The target is a tetratricopeptide repeat protein from Oscillatoriales.

Target sequence: MNYIEKAIATSVISAAIGGLIGACSAQEPKILINQKMGEHFYNRGLERLEKRDYQGAIADFNEVIRRQSSNYLAYTNRCVARFKIGEIQTAIADCDRAVQLNPKDGDARYKRGNLRIYIGNKQGAIEDLQTAALIYQQEGNMPRYQDAMEKYQKYSKDITQDGNI

Starting nanobody, numbered sequentially: QVQLQESGGGLEQPGGSLRLSCATSGVIVSDYSVGWYRQAPGKQRELVATFFPSGSTLYADFVEGRFTISRDNAKNTVYLQMNGLRPEDTAVYYCHAVRFNPRRNTVDDYWGQGTQVTVSS

In silico complex, binder last:
């Protein structure tokens, strides 16, 4: 068990007890409770994504974003959930926002790249998938690097075949 | 203006077949990613299959080779051939068309009104 895992567990327990301790710093207990509620919704949202409960995941990520308007991970994952249920316009907005908030997040770029393939944005998809691959390679994440490169190559091949009319 | 008109839904027995049609007007169907979503009562909408402008296809995992999507450019129509139907395939099936417009940097997407598929249990 590493120190980060201990700190997270302690923070969760402190949030549960935080209402009893709040008399010492009224501003700190509200901020701490709000951050811990955001973590709860984020983690449940991820669980719902894995179970393919996309509408439930969207609702949870809405709560994360309401509490933490710059949480690029919540935007990234809400983008995925919205795409899965065909809410394409709002999915694009979420993926754009996630990349704007953290341009060096490989996962946000990869997921926007996949969405851009789906809608036919060839130039944008190529840019995102290549950027994601570079980020994954720099992080040593070879499985995701390989997957990003395979999607890029497959998409480029399909476009070339159509373009030879 | 733009219309997506679904047809071909109905009642079927397990193991049976249906062919859904999405007749499009107001667009050139080959410029769009055109596909099918489905929504069962009390459930979220989910992607079934997509036919890309390139002719490539995408299927949801639950399709398991039972459905085939195709496009007829001359009729401006996309089809979903549904074989091996199961009770869990019971849903309203929606046609959806989407395209990126590079000049305006916008996304055009359109939905049909849906067609009911019912598979008896």
């Amino acid at each position: 068990m590493n120190y980060i895992e201990k700190a997270i567990a302690t923070s969760v327990i402190s949030a549960a007890i935080g209402g009893l301790i709040g008399a010492c710093s009224a501003q700190e207990p509200k901020i701490l409770i709000n951050q811990k509620m955001g973590e709860h919704f984020y983690n449940r949202g991820l669980e719902r994504l894995e179970k393919r409960d996309y509408q439930g995941a969207i609702a949870d990520f809405n709560e994360v974003i309401r509490r933490q308007s710059s949480n690029y991970l919540a935007y990234t994952n809400r983008c995925v959930a919205r795409f899965k249920i065909g809410e394409i316009q709002t999915a694009i907005a979420d993926c754009d926002r996630a990349v704007q908030l953290n341009p060096k997040d490989g996962d946000a770029r990869y997921k926007r790249g996949n969405l851009r393939i789906y809608i036919g944005n060839k130039q944008g998809a190529i840019e995102d998938l290549q950027t994601a691959a570079l980020i994954y390679q720099q992080e040593g994440n070879m499985p995701r690097y390989q997957d990003a490169m395979e999607k890029y190559q497959k998409y480029s091949k399909d476009i070339t075949q159509d373009g030879n009319i | 203006q733009v219309q997506l008109q679904e047809s071909g839904g109905g009642l079927e027995q397990p193991g049976g077949s249906l062919r859904l049609s999405c007749a499009t007007s107001g667009v050139i169907v080959s410029d769009y990613s055109v596909g099918w979503y489905r929504q069962a009562p009390g459930k979220q909408r989910e992607l079934v299959a997509t036919f890309f402008p390139s002719g490539s296809t995408l299927y949801a995992d639950f399709v398991e080779g039972r459905f085939t999507i195709s496009r007829d450019n001359a009729k401006n129509t996309v089809y979903l051939q549904m074989n091996g139907l199961r009770p869990e395939d019971t849903a309203v099936y929606y046609c959806h068309a989407v395209r990126f417009n590079p000049r305006r940097n916008t996304v055009d997407d359109y939905w049909g009104q849906g067609t009911q598929v019912t598979v008896s249990s």

All structures and binding outcomes described here are computed, not measured.

## Design 1

T50->N replaces a binder CDR2 threonine that packs against and hydrogen-bonds to target Y118. The variant is predicted to bind about as well as the starting design, which remains the baseline. N50 keeps only the packing, so the hydrogen bond appears dispensable.

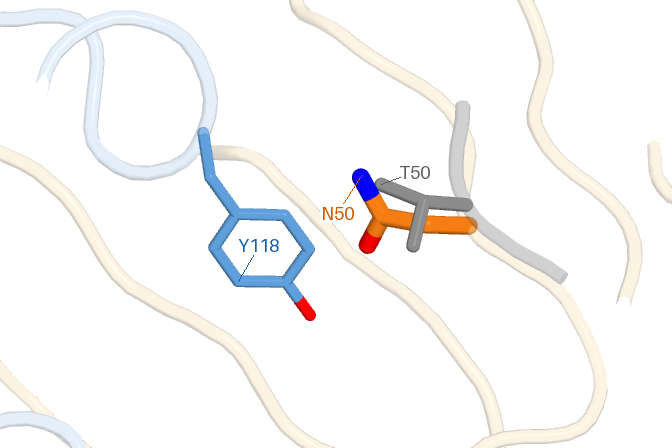
T50->N near target Y118, with the old side chain gray, the new one orange and the target blue. Throughout, dashed lines are the polar contacts of just the one model drawn; some don't hold up in repeat predictions, and the text doesn't count them.

## Design 2

F100->Y + V107->I alters CDR3. F100 pairs backbones with target I119 and packs against I119 and N121, while V107 contacts target Q89 and I92. With both substitutions, predicted binding improves greatly, setting a new baseline. Y100 keeps the same contacts, I107 also reaches I119, and binder Y37 gains a hydrogen bond to the target F83 backbone. Fuller hydrophobic packing may help, but neither substitution is isolated here.

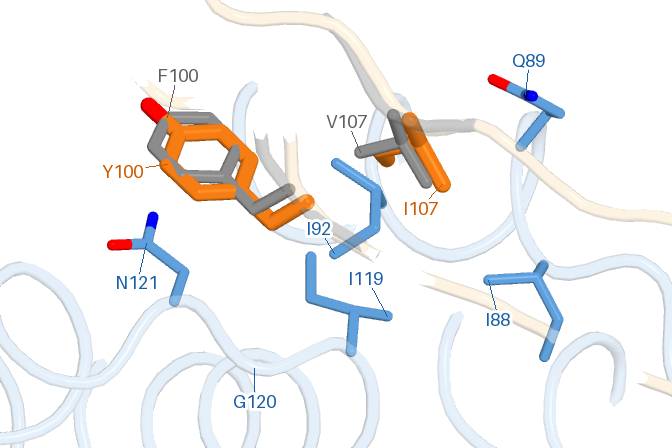
F100->Y + V107->I near target Q89, I92, I119 and N121.

## Design 3

S33->I + R99->D changes a CDR1 serine hydrogen-bonded to the target Y118 backbone and a CDR3 arginine that grazes target I119. Should the binder carry both, its predicted affinity falls sharply. It docks differently, with I33 against target F83 and K84 and D99 forming salt bridges with target R52 and K84. These contacts apparently cannot make up for the original arrangement.

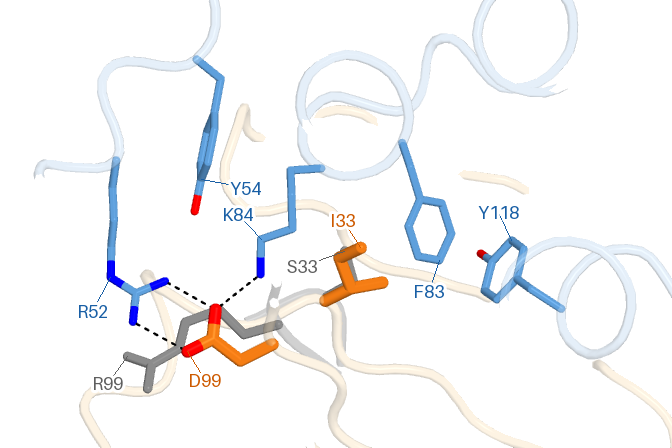
S33->I + R99->D, with the old binder laid onto the new pose, near target R52, F83, K84 and Y118.

## Design 4

F52->L removes a CDR2 ring that rests on target Y118. As modeled, the substitution enhances binding, and it joins the baseline. L52 packs against target I117 instead, while binder D109 loses its hydrogen bond to target Q89. The smaller aliphatic side chain may fit this hydrophobic patch more easily.

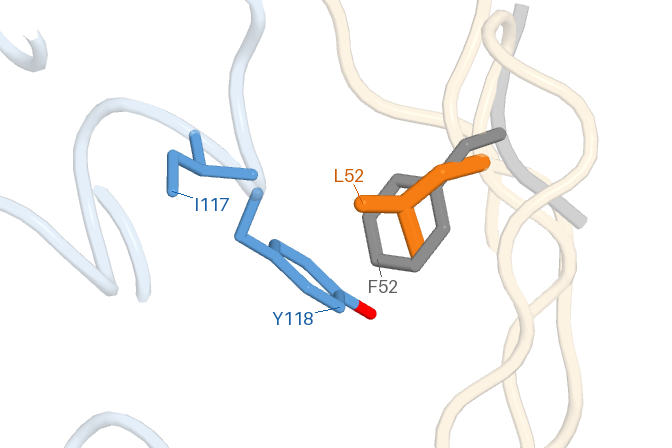
F52->L near target I117 and Y118.

## Design 5

S33->N + S56->N + D109->E changes the serine bonded to the target Y118 backbone, a CDR2 serine near target K154, and a CDR3 aspartate near target I88 and Q89. If the binder undergoes all three, its complex is predicted to form much less readily. N33 keeps the backbone bond and presses on Y118, N56 makes no lasting contact, and E109 packs against I88. Binder T50 loses its bond to Y118 and H96 leaves I88, so crowding near Y118 is one possible cause.

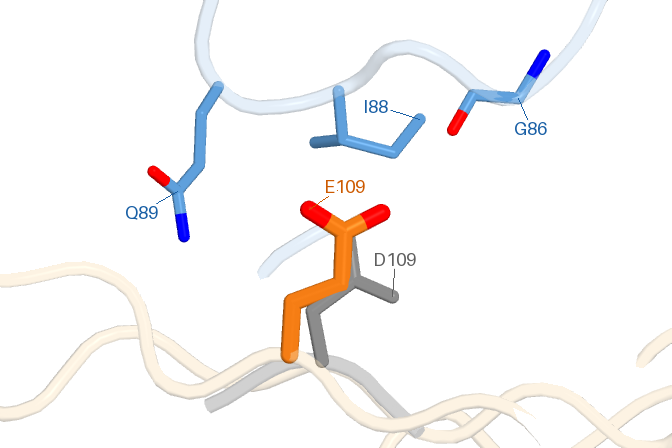
D109->E near target G86, I88 and Q89.

## Design 6

V98->T adds a hydroxyl where the CDR3 valine packs against target Y118 and I119. This variant is predicted to bind about the same, and the baseline stands. T98 touches only Y118, which binder S33 now also packs against. Threonine's similar shape probably makes it tolerable.

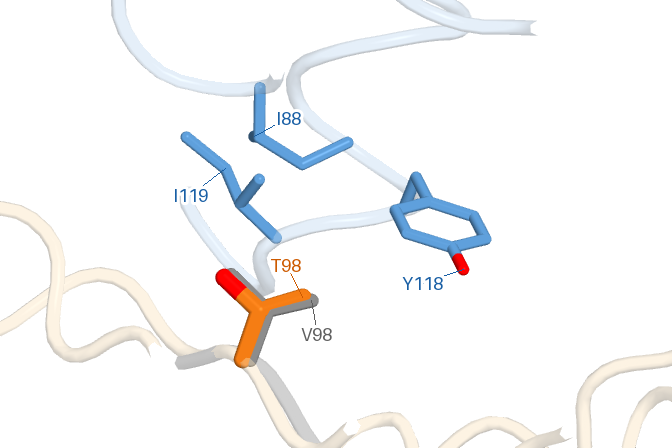
V98->T near target Y118 and I119.

## Design 7

D109->I removes a charge that sits at the edge of target I88 and Q89. With this substitution, predicted binding holds steady, and the baseline is kept. I109 is equally peripheral. Around target Y118, binder L52 and H96 gain contacts while T50 and L58 lose some, changes that may cancel out.

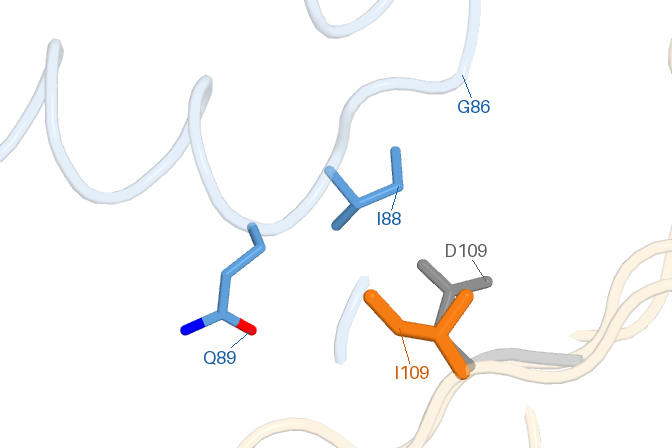
D109->I near target I88 and Q89.

## Design 8

Y100->F reverts the residue that pairs backbones with target I119 and packs against I119 and N121. Should the binder carry it, affinity is expected to stay level, so Y100 stays. F100 makes the same contacts. The hydroxyl seems unimportant, which points toward I107 as the source of the gain in design 2.

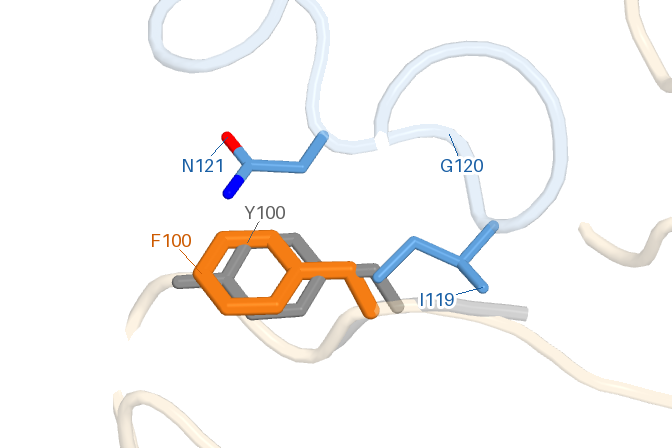
Y100->F near target I119, G120 and N121.

## Design 9

T50->W + R99->M replaces the threonine bonded to target Y118 and the arginine that brushes target I119. In the model, the pair impairs binding. W50 packs against Y118 and hydrogen-bonds to its backbone, M99 remains marginal, and binder V98 shifts from Y118 to target I88. The indole may disturb neighboring packing, although losing the arginine could also matter.

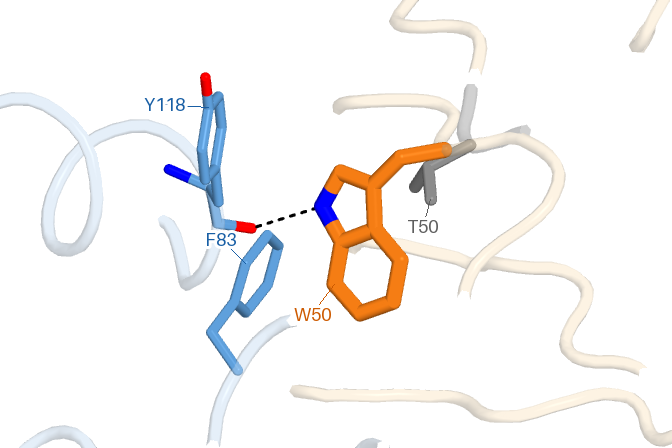
T50->W near target F83 and Y118.

## Design 10

S33->N + T50->V changes two residues that hydrogen-bond to target Y118. If the binder undergoes both, its complex is expected to form far less readily. N33 keeps its bond, V50 only packs, and binder L52 and L58 lose target I117 and Y118, respectively. Because design 1 tolerates losing the T50 bond, suspicion falls on N33.

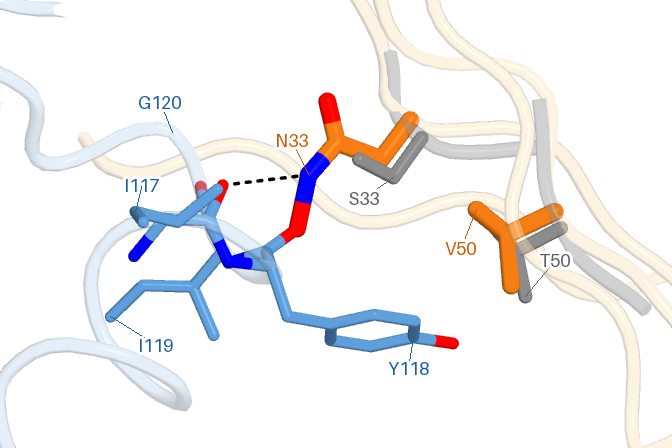
S33->N + T50->V near target I117, Y118 and I119.

## Design 11

T50->F + S56->W + V98->M enlarges three residues: T50 contacts target Y118, S56 skims target K154, and V98 packs against Y118 and I119. The variant is predicted to bind about as well as the baseline, which is retained. W56 lies across target I117, K151, K154 and Y155 and hydrogen-bonds to D158. M98 adds target I88, but F50 has no persistent contact. Gains and losses may offset each other.

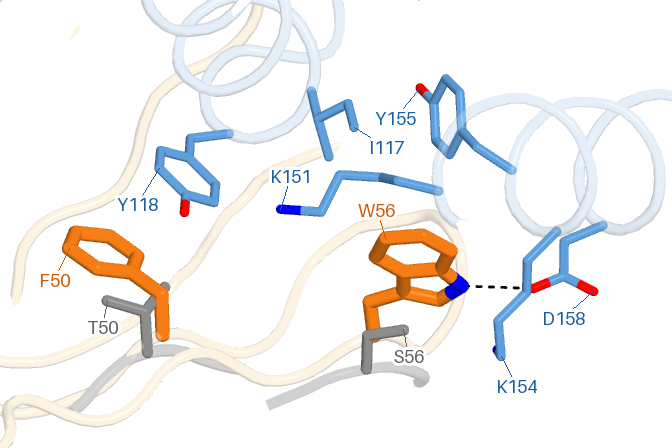
S56->W + T50->F near target I117, Y118, K154, Y155 and D158.

## Design 12

P53->N + S56->D + I107->V changes a CDR2 proline without a stable contact, the serine near target K154, and the isoleucine on target Q89, I92 and I119. With these substitutions, predicted binding improves, and all three enter the baseline. D56 forms a salt bridge with K154 and hydrogen-bonds to target Y155, N53 grazes target I117 and G120, and V107 still packs against I92 and I119. Binder Y37 and H96 gain hydrogen bonds to target Y118 as T50 loses its own. The new polar contacts plausibly help, but no substitution is isolated.

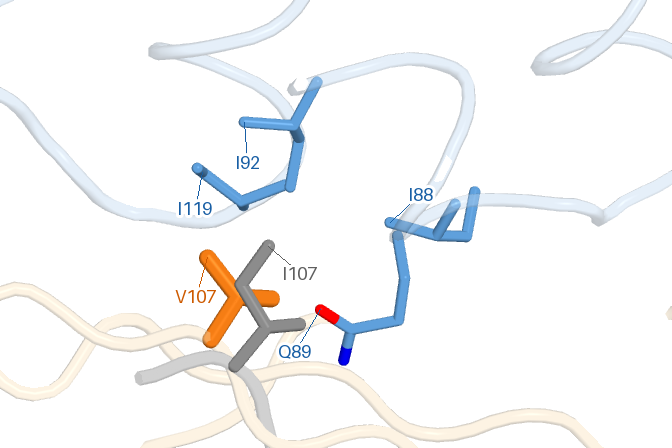
I107->V near target Q89, I92 and I119.

## Design 13

S33->R + D109->E lengthens residues that hydrogen-bond to the target's Y118 backbone and Q89, respectively. Should the binder carry both, its computed affinity drops steeply. R33 bonds to the target I117 and Y118 backbones, but binder Y37 and H96 lose their bonds to Y118, and E109 makes only glancing contact. The bulky arginine may unsettle the network around Y118.

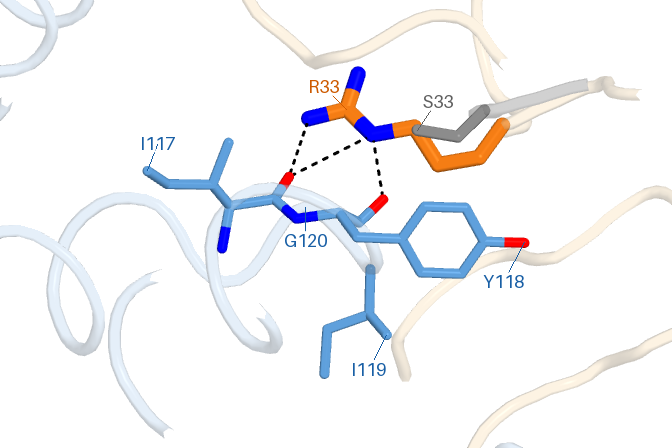
S33->R near target I117, Y118 and I119.

## Design 14

D56->R reverses the charge of the residue paired with target K154 and Y155. As modeled, it leaves binding essentially unaffected, and D56 is kept. R56 forms a salt bridge with target D158 instead. This patch offers both charges, which probably explains why either sign is accepted.

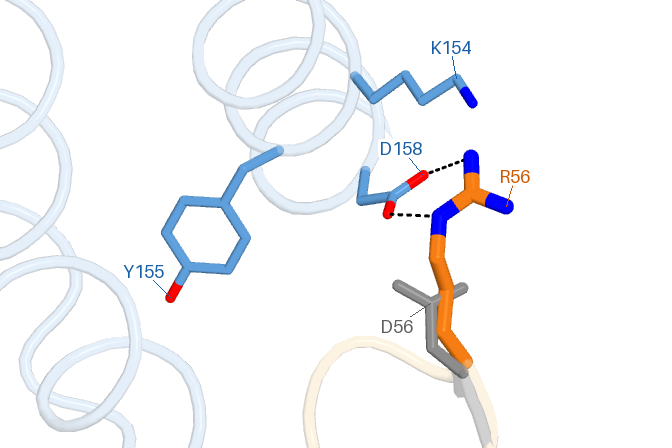
D56->R near target K154, Y155 and D158.

## Design 15

S33->E + S54->K + D56->E changes the serine bonded to target Y118, a CDR2 serine against target Y155, and the partner of target K154. If the binder undergoes all three, its complex is predicted to form much less readily. No reliable docking arrangement emerges, so contacts cannot explain the result, though position 33 is again involved.

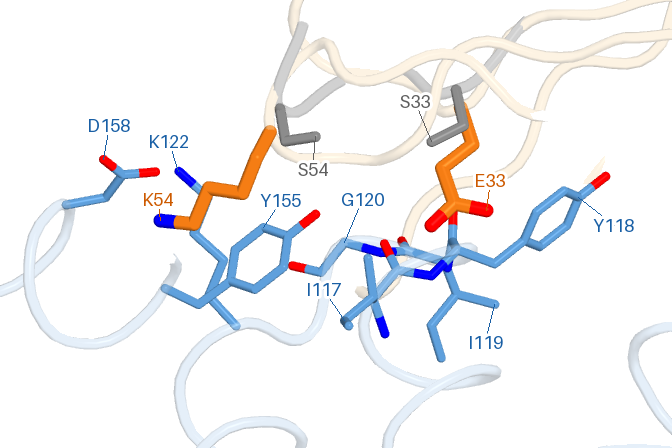
S33->E + S54->K, with the variant laid onto the earlier pose, near target Y118, K122, Y155 and D158.

## Design 16

L52->R + S54->G + Y100->K replaces residues that pack against target Y118, Y155 and the I119–N121 stretch, respectively. This variant is predicted to bind worse. The new arginine lies against target I117 and Y118, G54 gives up Y155, and K100 keeps the backbone bond but loses target G120. Binder Y37 and H96 also lose contacts with Y118. Placing charges on largely nonpolar surface may be the cost.

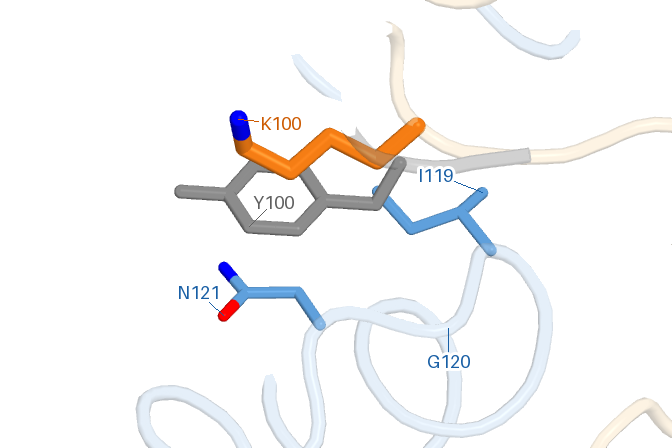
Y100->K near target I119, G120 and N121.

## Design 17

S33->W + S54->W + V107->L adds bulk at residues touching target Y118, Y155 and the Q89/I92/I119 patch, respectively. With these substitutions, predicted binding weakens greatly. All three make broader contacts, and W33 keeps the backbone bond, yet binder Y37 loses its bond to Y118 and H96 its packing there. As in design 13, a large residue at 33 may disrupt the central fit.

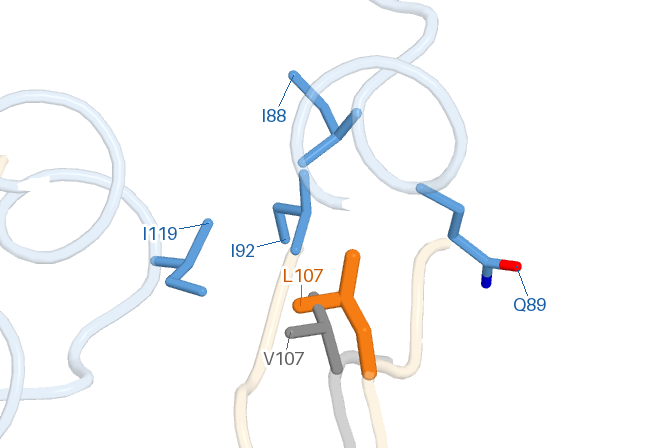
V107->L near target I88, Q89, I92 and I119.

## Design 18

D56->E + Y100->F + V107->A changes the partner of target K154 and Y155, the ring on target I119–N121, and the valine on target I92 and I119. Should the binder carry all three, its predicted affinity holds steady, leaving the baseline unchanged. E56 and F100 preserve their predecessors' contacts. A107 loses I92 but keeps its backbone bond to target Q89, which binder T106 now also bonds to, perhaps compensating.

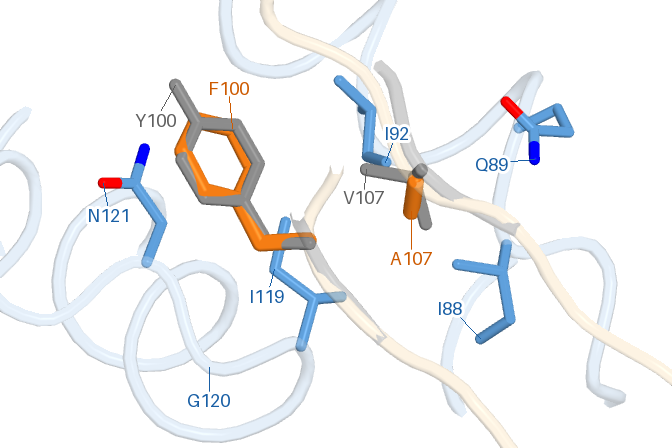
Y100->F + V107->A near target Q89, I92, I119 and N121.

## Final design and target preferences

The best overall is design 12, which differs from the start by F52->L + P53->N + S56->D + F100->Y. It has a confidently modeled interface and is predicted to bind far better than the starting nanobody.

Final sequence: QVQLQESGGGLEQPGGSLRLSCATSGVIVSDYSVGWYRQAPGKQRELVATFLNSGDTLYADFVEGRFTISRDNAKNTVYLQMNGLRPEDTAVYYCHAVRYNPRRNTVDDYWGQGTQVTVSS

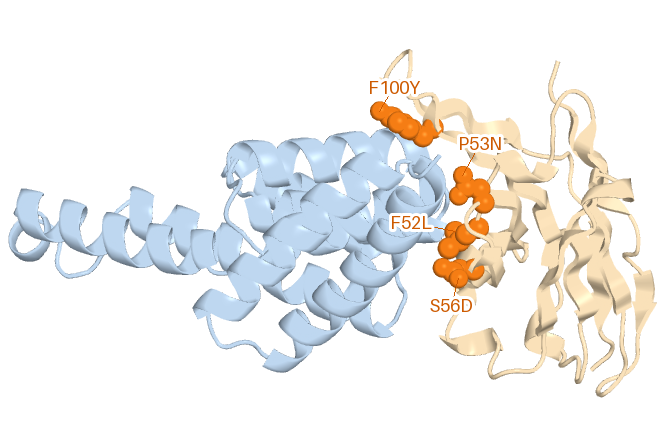
The final complex, with the target pale blue, the binder pale orange and side chains that differ from the start as orange spheres.

The predictions favor a binder that surrounds target Y118, with hydrogen bonds from S33, Y37 and H96 and packing from T50, L52, L58 and V98. Binder framework residues Y37, Q44, R45, L47 and W111 hold the target's R52–Q55 and F83–G86 stretches, although none is varied here. In CDR3, the backbones at 100 and 107 bond to target I119 and Q89.

The favored side chains are serine at 33, leucine over phenylalanine at 52, either tyrosine or phenylalanine at 100, and a modest aliphatic residue at 107. Position 56 accepts either charge, pairing with target K154 or D158, while 50, 98 and 109 allow some variation.

The main thing to avoid is enlarging S33: every design that does so is predicted to bind far worse, although each carries other substitutions too. Positive charges at 52 and 100 are also suspect, and extra contacts from bulky residues do not in themselves improve predicted binding.